# A helical minibinder on the loops of an endoribonuclease

The surface that this binder covered on its target, an endoribonuclease, was built mostly of loops. A long stretch near the N-terminus, rich in threonine and proline, ran beside a shorter, largely polar turn and a loop from near the C-terminus.

Target sequence: MPTNITQNTTTDSFPPAGHYSHSVTAGGFVFISGQLPVTTNGERKADASFEEQTRLALQNVDACLAGAGVSRQHLVSVRVYVTDINQWPTFNRIYGEWIGDSRPARAVAGVAELHYGFAVEIEAIALAQQV

The 77-residue minibinder began as: SLVDEFEKKYKKFELTKEDKEKITKYFQRFAEDNSDLDKEDYDKAGEAQSKQLAKYMKKKYEKRLAKKGKKKGKKNQ

Computed backbone of the complex, before any changes:
């Protein structure tokens, strides 16, 4: 492993079941892998409402931020993928409650489908904190 | 199975019932995502995934030990 790349793990989310980490710290930034609406115990909430799925995906972003020693205040970029773009206003309301006064860069885009039939996936980048 | 092998190999992490349920779901997802691999590639991927899960379970175990340390320190105050 190169000495300036750190692969972070949190126990407050389901373990990464694939060739990825919860987050990776490099170059002064934390890269958060795309979070899906999966509970800490691995239950897939794909049949839940869009609102429930969005809140869970954001909760999983929180877990990954904490696991990397940072918080929502350190976010610099948030990218959101939804399977139904008509849900944009619902996403925006929930996201606004979650992000508070912070204004990271943001994109919200419609995609054809997401793994396991989920309605939302969220990836993010945060400014790293010194260890 | 990968579950049985993992639980035997990493018995030292004092795996809880909750941990074992996560391990089962983890390897169920692995099996779903790798159903098209031949046996050799499946076994190689499974070994890699087991190492990834072991890092996670080690961290859970260390958190449990740290909580025991905090509780012990509070008791002594």
């Amino acid at each position: 492993m190169p000495t300036n790349i750190t692969q972070n793990t949190t126990t407050d989310s389901f373990p990464p079941a694939g060739h990825y980490s919860h987050s990776v710290t490099a170059g002064g930034f934390v890269f958060i892998s795309g979070q899906l609406p999966v509970t800490t115990n691995g239950e897939r909430k794909a049949d839940a409402s869009f609102e429930e799925q969005t809140r869970l995906a954001l909760q999983n972003v929180d877990a990954c931020l904490a696991g990397a020693g940072v918080s929502r205040q350190h976010l610099v970029s948030v990218r959101v993928y939804v399977t139904d773009i008509n849900q944009w206003p619902t996403f925006n309301r929930i996201y606004g409650e979650w992000i508070g006064d912070s204004r990271p860069a943001r994109a919200v885009a419609g995609v054809a489908e997401l793994h396991y039939g989920f309605a939302v996936e969220i990836e993010a980048i945060a400014l790293a904190q010194q260890v | 199975s990968l579950v049985d092998e993992f639980e035997k190999k990493y018995k030292k992490f004092e795996l809880t019932k909750e941990d074992k349920e996560k391990i089962t779901k983890y390897f169920q997802r692995f099996a779903e995502d790798n159903s098209d691999l031949d046996k050799e590639d499946y076994d190689k991927a499974g070994e890699a995934q087991s190492k990834q899960l072991a890092k996670y379970m080690k961290k859970k175990y260390e958190k449990r030990l740290a909580k025991k340390g905090k509780k012990k320190g509070k008791k002594n105050q």

Its second helix lay across target Phe14 to Ala17 and reached target Asn41, Arg44 and Tyr116, while its third helix followed the target's N-terminal stretch from Thr9 onward. All structures and binding outcomes here were predicted by computer, and none was measured. Each round made one or two swaps in the reference, meaning the best design up to that point.

## Along the target's N-terminal loop and its neighbours

Round 1 tried R29N in the second helix, where binder Arg29 lay against target Ala17 and Tyr116 and hydrogen-bonded to the tyrosine. Computed binding went down sharply, and the binder could no longer be placed reliably on the target. Asparagine was probably too short to cover the surface that arginine had reached.

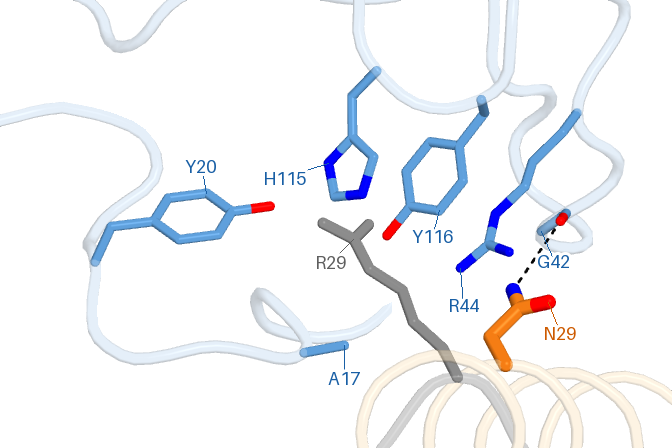
R29N is shown near target Ala17, Arg44 and Tyr116, with the old side chain in gray, the new one in orange and target residues in blue. Only one of the repeated predictions is pictured each time, with dashes for its possible hydrogen bonds; the text counts only contacts that most of the models share.

Round 2 made L53Y+K59M in the third helix. Binder Leu53 rested on target Pro15, while binder Lys59 touched target Thr11 and hydrogen-bonded to the backbone of Thr9. The pair was predicted to be very harmful and gave no trustworthy model of the complex. A tyrosine may have crowded the proline, but the two swaps were not separated.

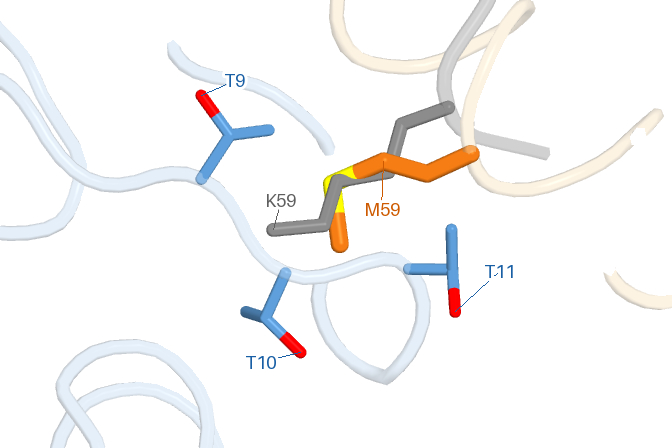
K59M is shown beside target Thr9, Thr10 and Thr11.

In round 3 the swap was K22I, at a second-helix lysine that leaned on target Thr40 and Asn41. It came out ahead in the prediction and became the reference. Binder Ile22 still touched target Asn41 but now also met Phe14 and Pro15. A branched hydrocarbon plausibly suited those nonpolar rings, enough to offset losses elsewhere, including a hydrogen bond from binder Gln52 to the backbone of target Tyr20.

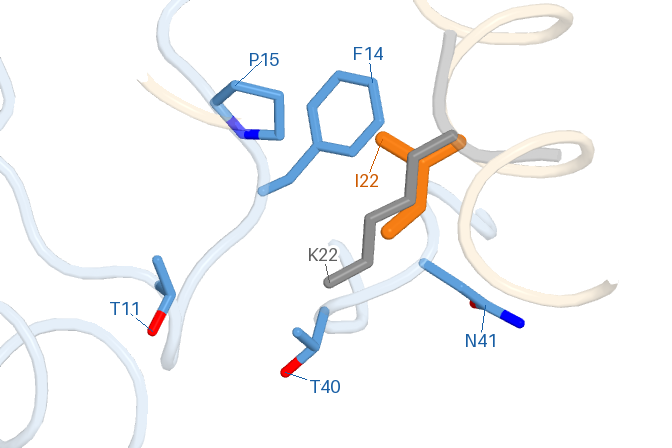
K22I is shown with target Phe14, Pro15, Thr40 and Asn41.

Round 4 combined Q52E+Y56I on the third helix. In the reference, binder Gln52 hydrogen-bonded to the backbone of target Pro16. Binder Tyr56 lay on target Thr11 and Pro15 and bonded to the backbone at Thr11 and Ser13. Computed binding fell. Glu52 made no lasting contact with the target, and Ile56 kept only the proline. Lost backbone bonds were a likely cause, although either swap could have been responsible.

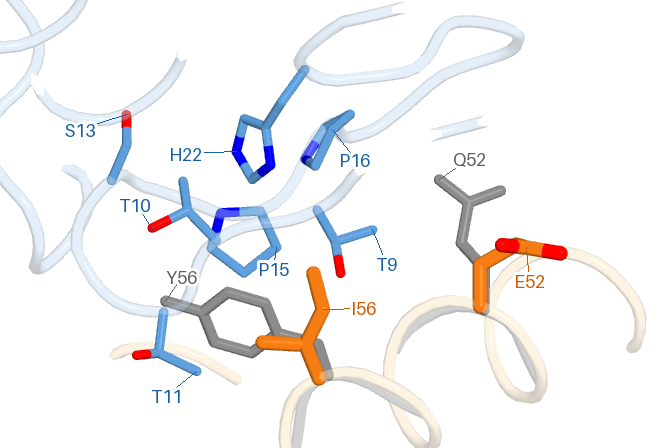
Q52E+Y56I is shown with target Thr11, Ser13, Pro15 and Pro16.

Round 5 tested R29L, replacing the arginine that covered target Ala17 and Tyr116 and now hydrogen-bonded to both Tyr20 and Tyr116. The variant came out behind in the prediction. Leucine settled against target Phe14 and Arg44 instead, suggesting that a medium-sized nonpolar side chain could find partners here but could not span the site as far as Tyr116.

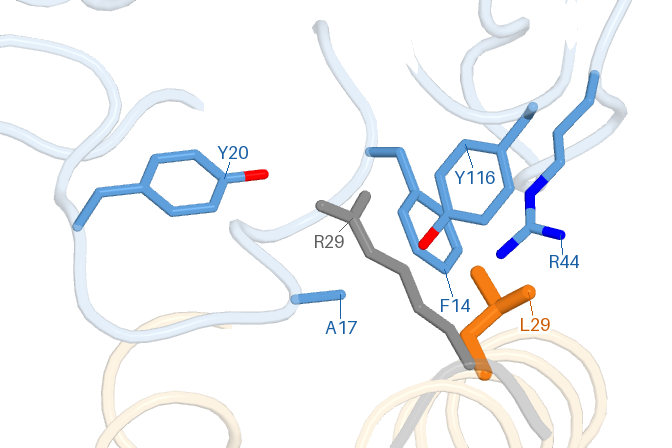
R29L is shown among target Phe14, Ala17, Tyr20, Arg44 and Tyr116.

Round 6, E21D, shortened a second-helix glutamate that hydrogen-bonded to target Asn41. This was predicted to be harmless, with no gain either, so the reference stood. The aspartate only grazed Asn41, which implied that the original bond contributed little, as is common for polar contacts that compete with water.

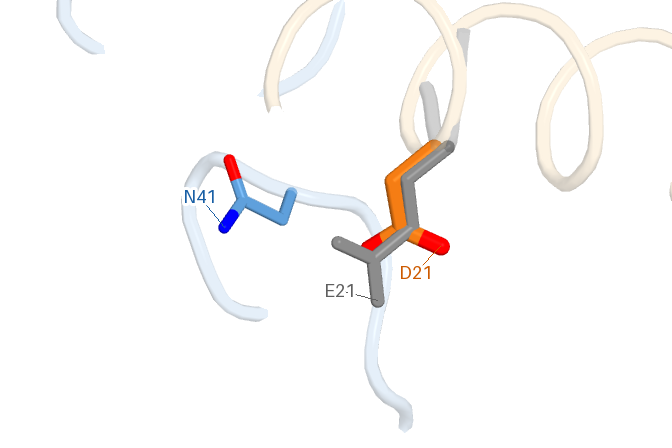
E21D is shown next to target Asn41.

Round 7 introduced Q49M on the third helix, where the glutamine just brushed target Ala17 and Gly18. Computed binding stayed about level, and the swap was not kept. Methionine sat more closely against both residues, but an alanine and a glycine may have offered too little surface for that to matter.

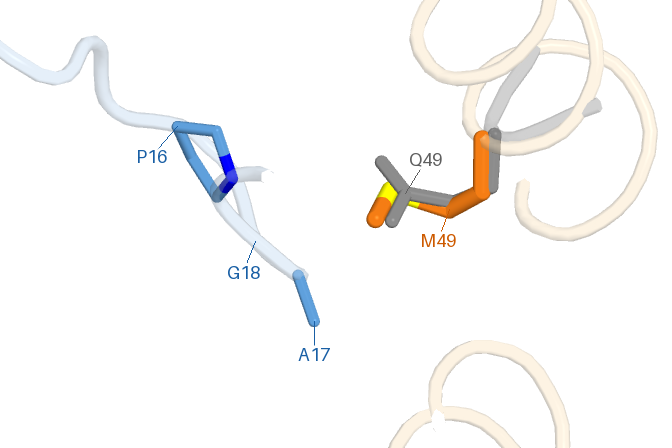
Q49M is shown alongside target Pro16, Ala17 and Gly18.

## The target backbone from Thr9 to Ala17

Round 8 made Y56T alone, at the tyrosine that touched target Thr11 and Pro15 and bonded to the backbone of Thr11 and Ser13. The swap was predicted to be harmful. Threonine held on to Pro15 only, and new contacts elsewhere, such as a bond from binder Lys63 to target Thr11, did not compensate. Tyrosine seemed to do two jobs, laying a ring on the loop and carrying a hydroxyl out to its backbone.

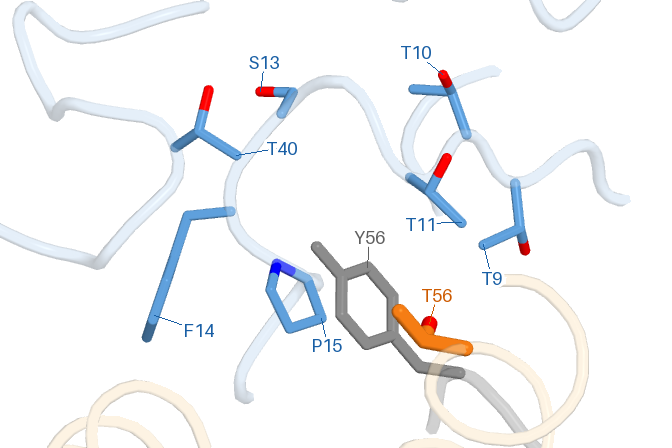
Y56T is shown with target Thr11, Ser13, Phe14 and Pro15.

Round 9, Y26L+Y56T, replaced that same tyrosine along with binder Tyr26, which sat on target Phe14, Pro15 and Ala17 and hydrogen-bonded to the backbone of Pro16. The pair trailed the reference in the prediction. Binder Leu26 preserved the packing without the bond, and Thr56 again reached only target Pro15. Because Y56T had lowered computed binding by itself, the result said little about the leucine.

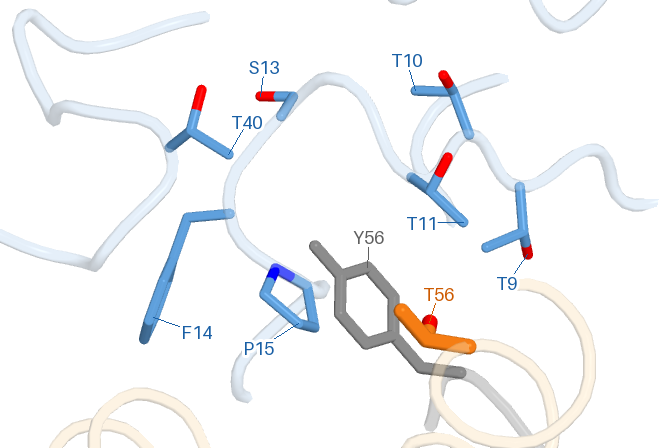
Y56T is shown against the target loop from Thr9 to Pro15.

In round 10, Y56E put an acid in place of the ring that lay on target Thr11 and Pro15 and bonded to the loop's backbone. Computed binding went down. The glutamate touched target Pro15 and Thr9 and hydrogen-bonded to the latter, while binder Lys59 traded its bond with that threonine's backbone for one with its side chain. These contacts apparently could not replace the tyrosine's hold on target Thr11 and Ser13.

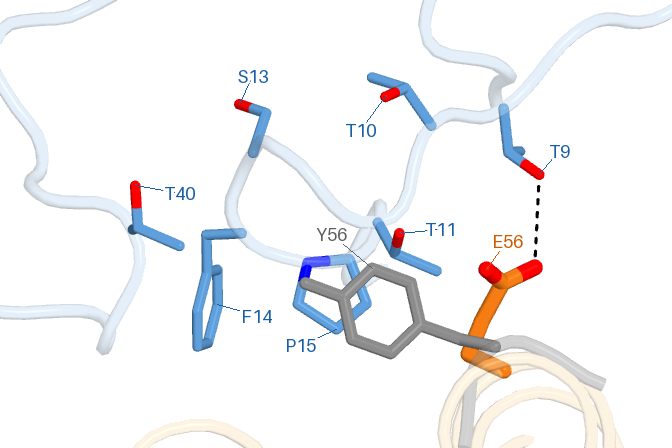
Y56E is shown near target Thr9, Thr11, Ser13 and Pro15.

Round 11 paired Y26F+K59L. Binder Tyr26 had bonded to the target backbone at Pro16, and binder Lys59 had done so at Thr9 while touching Thr11. The prediction was roughly a tie, leaving the reference unchanged. Phe26 rested on target Pro15 and Ala17, Leu59 rested on target Thr9 and Thr11, and binder Gln49 gained a bond to the backbone of target Gly18. Neither lost bond appeared essential in this setting.

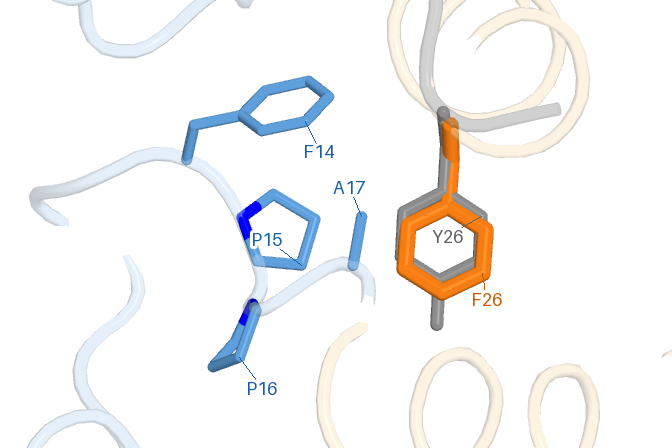
Y26F is shown with target Phe14, Pro15, Pro16 and Ala17.

Round 12 took Y26F on its own, removing the hydroxyl from the ring that covered target Phe14, Pro15 and Ala17 and bonded to Pro16. It was predicted to be neutral and was not carried forward. The phenylalanine retained target Pro15 and Ala17, and binder Gln49 again bonded to target Gly18. Either the hydroxyl mattered little, or the glutamine made up for it.

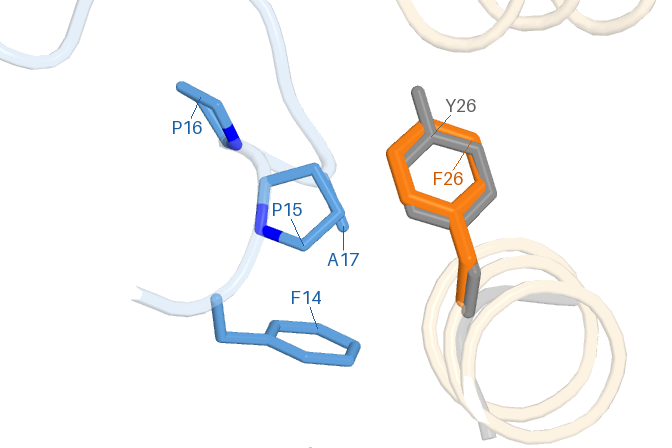
Y26F is shown beside the target stretch from Phe14 to Ala17.

Round 13 trimmed two side chains with E21A+L53V, the glutamate that bonded to target Asn41 and the leucine that sat on target Pro15. This design came out behind in the prediction. Binder Ala21 had no stable partner, and Val53 scarcely reached the proline. Since E21D had given up the same bond without a predicted cost, thinner cover on the proline was the likelier cause, though L53V was never tested alone.

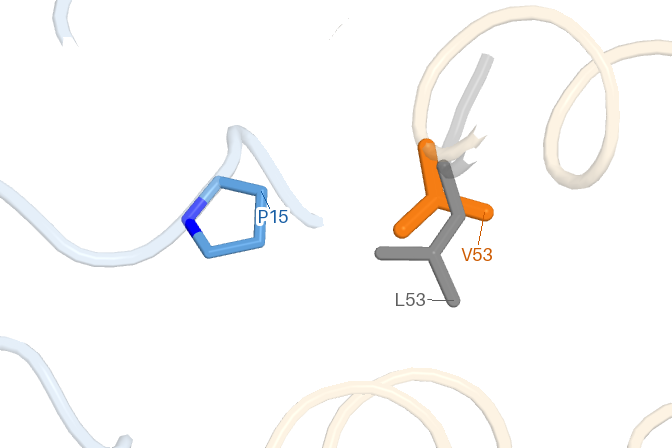
L53V is shown next to target Pro15.

## Around target Phe14 and the flanking loops

Round 14 made K25N in the second helix, where the lysine lay against target Phe14 and Gly42. Computed binding went up, and this design, carrying K22I+K25N, became the reference. Asparagine kept both contacts and added a hydrogen bond to the backbone of target Asn41. Its short amide probably matched the distance to that turn, with less flexibility to give up than a lysine.

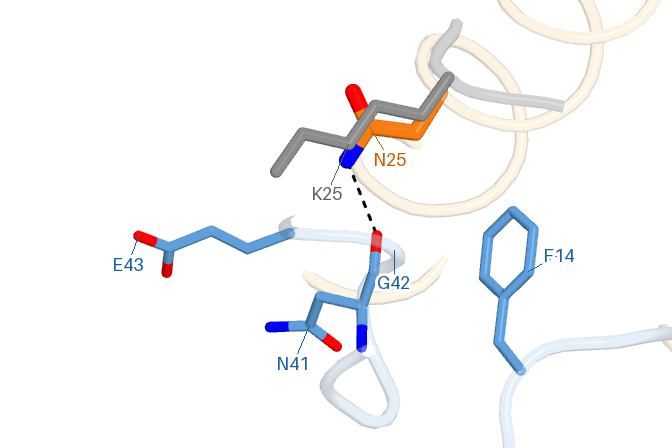
K25N is shown with target Phe14, Asn41, Gly42 and Glu43.

Round 15 tried Y56E in this new background, where the tyrosine still touched target Thr11 and Pro15 and bonded to the backbone of Thr11 and Ser13. Once more the swap was predicted to be harmful. Glutamate turned to target Thr9 and kept Pro15 as before, so the change on the second helix did not seem to have eased the need for this tyrosine.

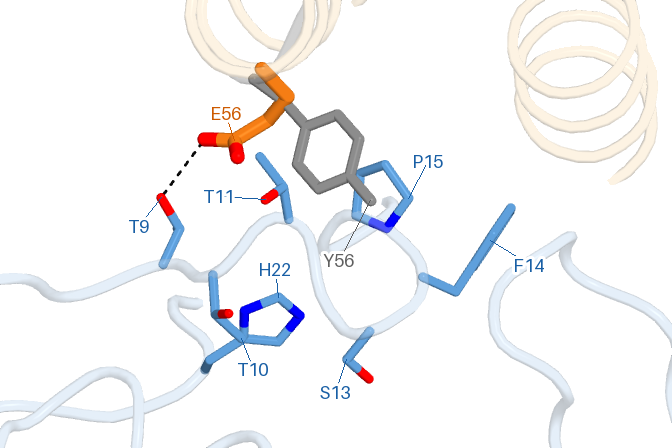
Y56E is shown among target Thr9, Thr11, Ser13, Pro15 and His22.

Round 16 changed both helices with R29V+Y56K. Binder Arg29 had engaged target Ala17, Tyr20 and Tyr116, and binder Tyr56 had engaged target Thr11, Ser13 and Pro15. The variant fell far behind in the prediction, with no dependable bound arrangement to inspect. Both positions had been sensitive to single swaps, so two supports may have gone at once, but the share of each was unknown.

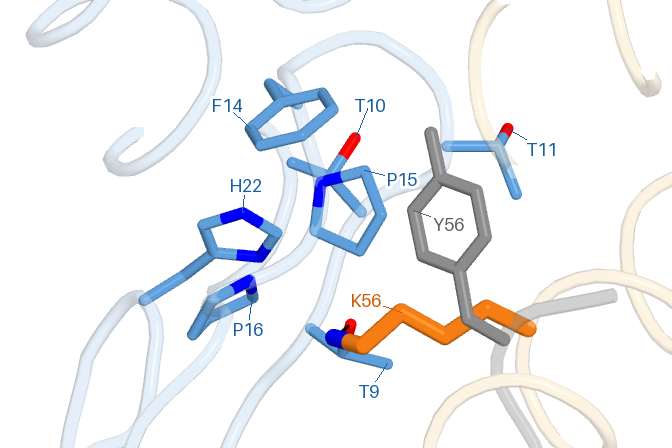
Y56K is shown near target Thr9, Thr11, Pro15 and His22.

Round 17 brought in R29F+A45E. The arginine lay on target Ala17 and Tyr116 and bonded to Tyr20 and Tyr116, whereas binder Ala45, on the third helix, had no regular contact with the target. The pair was predicted to be helpful, and both swaps joined the reference.

Binder Phe29 nestled among target Phe14, Ala17, Val38, Arg44 and Tyr116, combining the surfaces that arginine and leucine had each covered. Binder Glu45 touched and hydrogen-bonded to target His19, and nearby binder Gln49 bonded to the backbone of target Gly18. A broad ring may have filled the space between the loops well enough to do without arginine's hydrogen bonds, and the glutamate may have extended the interface. The gain could not be assigned to either swap alone.

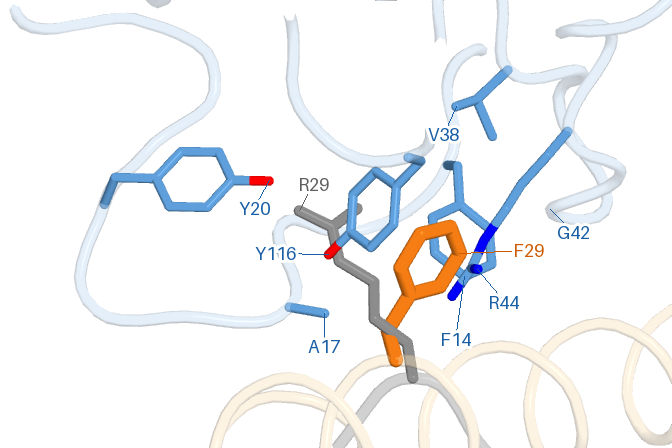
R29F is shown among target Phe14, Ala17, Val38, Arg44 and Tyr116.

Round 18 applied N25K+Q49L. Binder Asn25 touched target Phe14 and Gly42 and bonded to the backbone of Asn41, while binder Gln49 lay on target Gly18 and bonded to its backbone. Computed binding dropped, and the reference was retained. The new side chains kept the packing but neither bond, and binder Phe29 slipped away from target Val38 and Tyr116. That agreed with the earlier preference for asparagine at binder position 25, although the leucine may also have contributed.

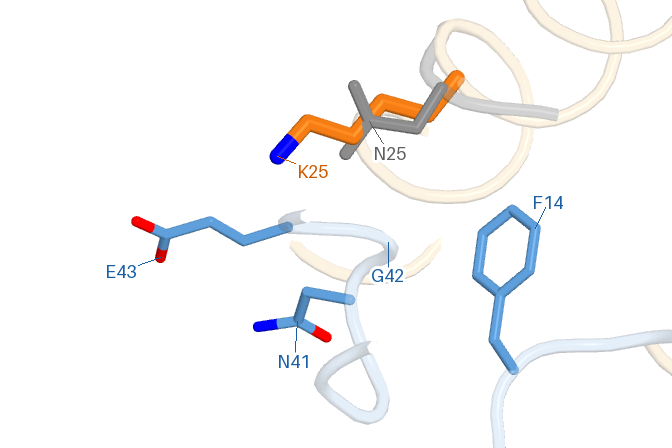
N25K is shown beside target Phe14, Asn41, Gly42 and Glu43.

## The interface as a whole

The best design was the one from round 17, carrying K22I+K25N+R29F+A45E, and it came out far ahead of the start in the prediction.

Its sequence was: SLVDEFEKKYKKFELTKEDKEIITNYFQFFAEDNSDLDKEDYDKEGEAQSKQLAKYMKKKYEKRLAKKGKKKGKKNQ

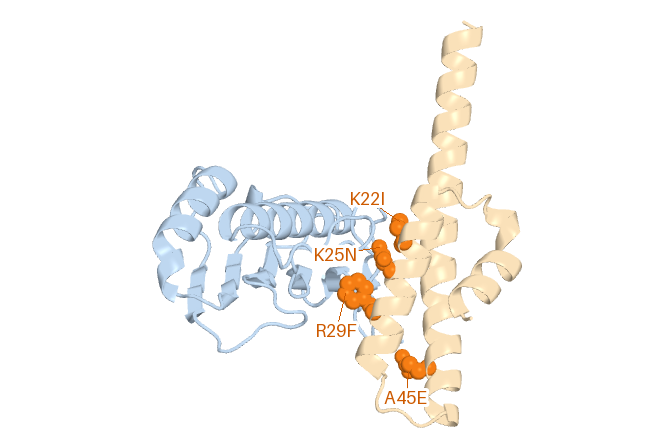
The whole final complex is shown with the target in pale blue, the binder in pale orange and the side chains that differ from the start as orange spheres.

The predictions favored a binder that covered target Phe14, Pro15 and Ala17 with nonpolar surface and hydrogen-bonded to the exposed loop backbone around them. On the binder's second helix, that meant isoleucine at 22, either tyrosine or phenylalanine at 26, and a short amide at 25 for the backbone of target Asn41. Binder position 29 called for a large side chain able to reach target Ala17 and Tyr116. Arginine served, and phenylalanine did better when accompanied by Glu45 facing target His19. On the third helix, the predictions favored leucine at 53 over target Pro15 and, most consistently, tyrosine at 56 against target Thr11, Ser13 and Pro15.

The changes to avoid were small or medium side chains at binder position 29 and every replacement tried for Tyr56. Resizing Leu53 also looked unfavorable, though only paired swaps tested it. The binder's edges were more forgiving: aspartate at 21, methionine at 49 and, alongside Y26F, leucine at 59 left computed binding about where it had been.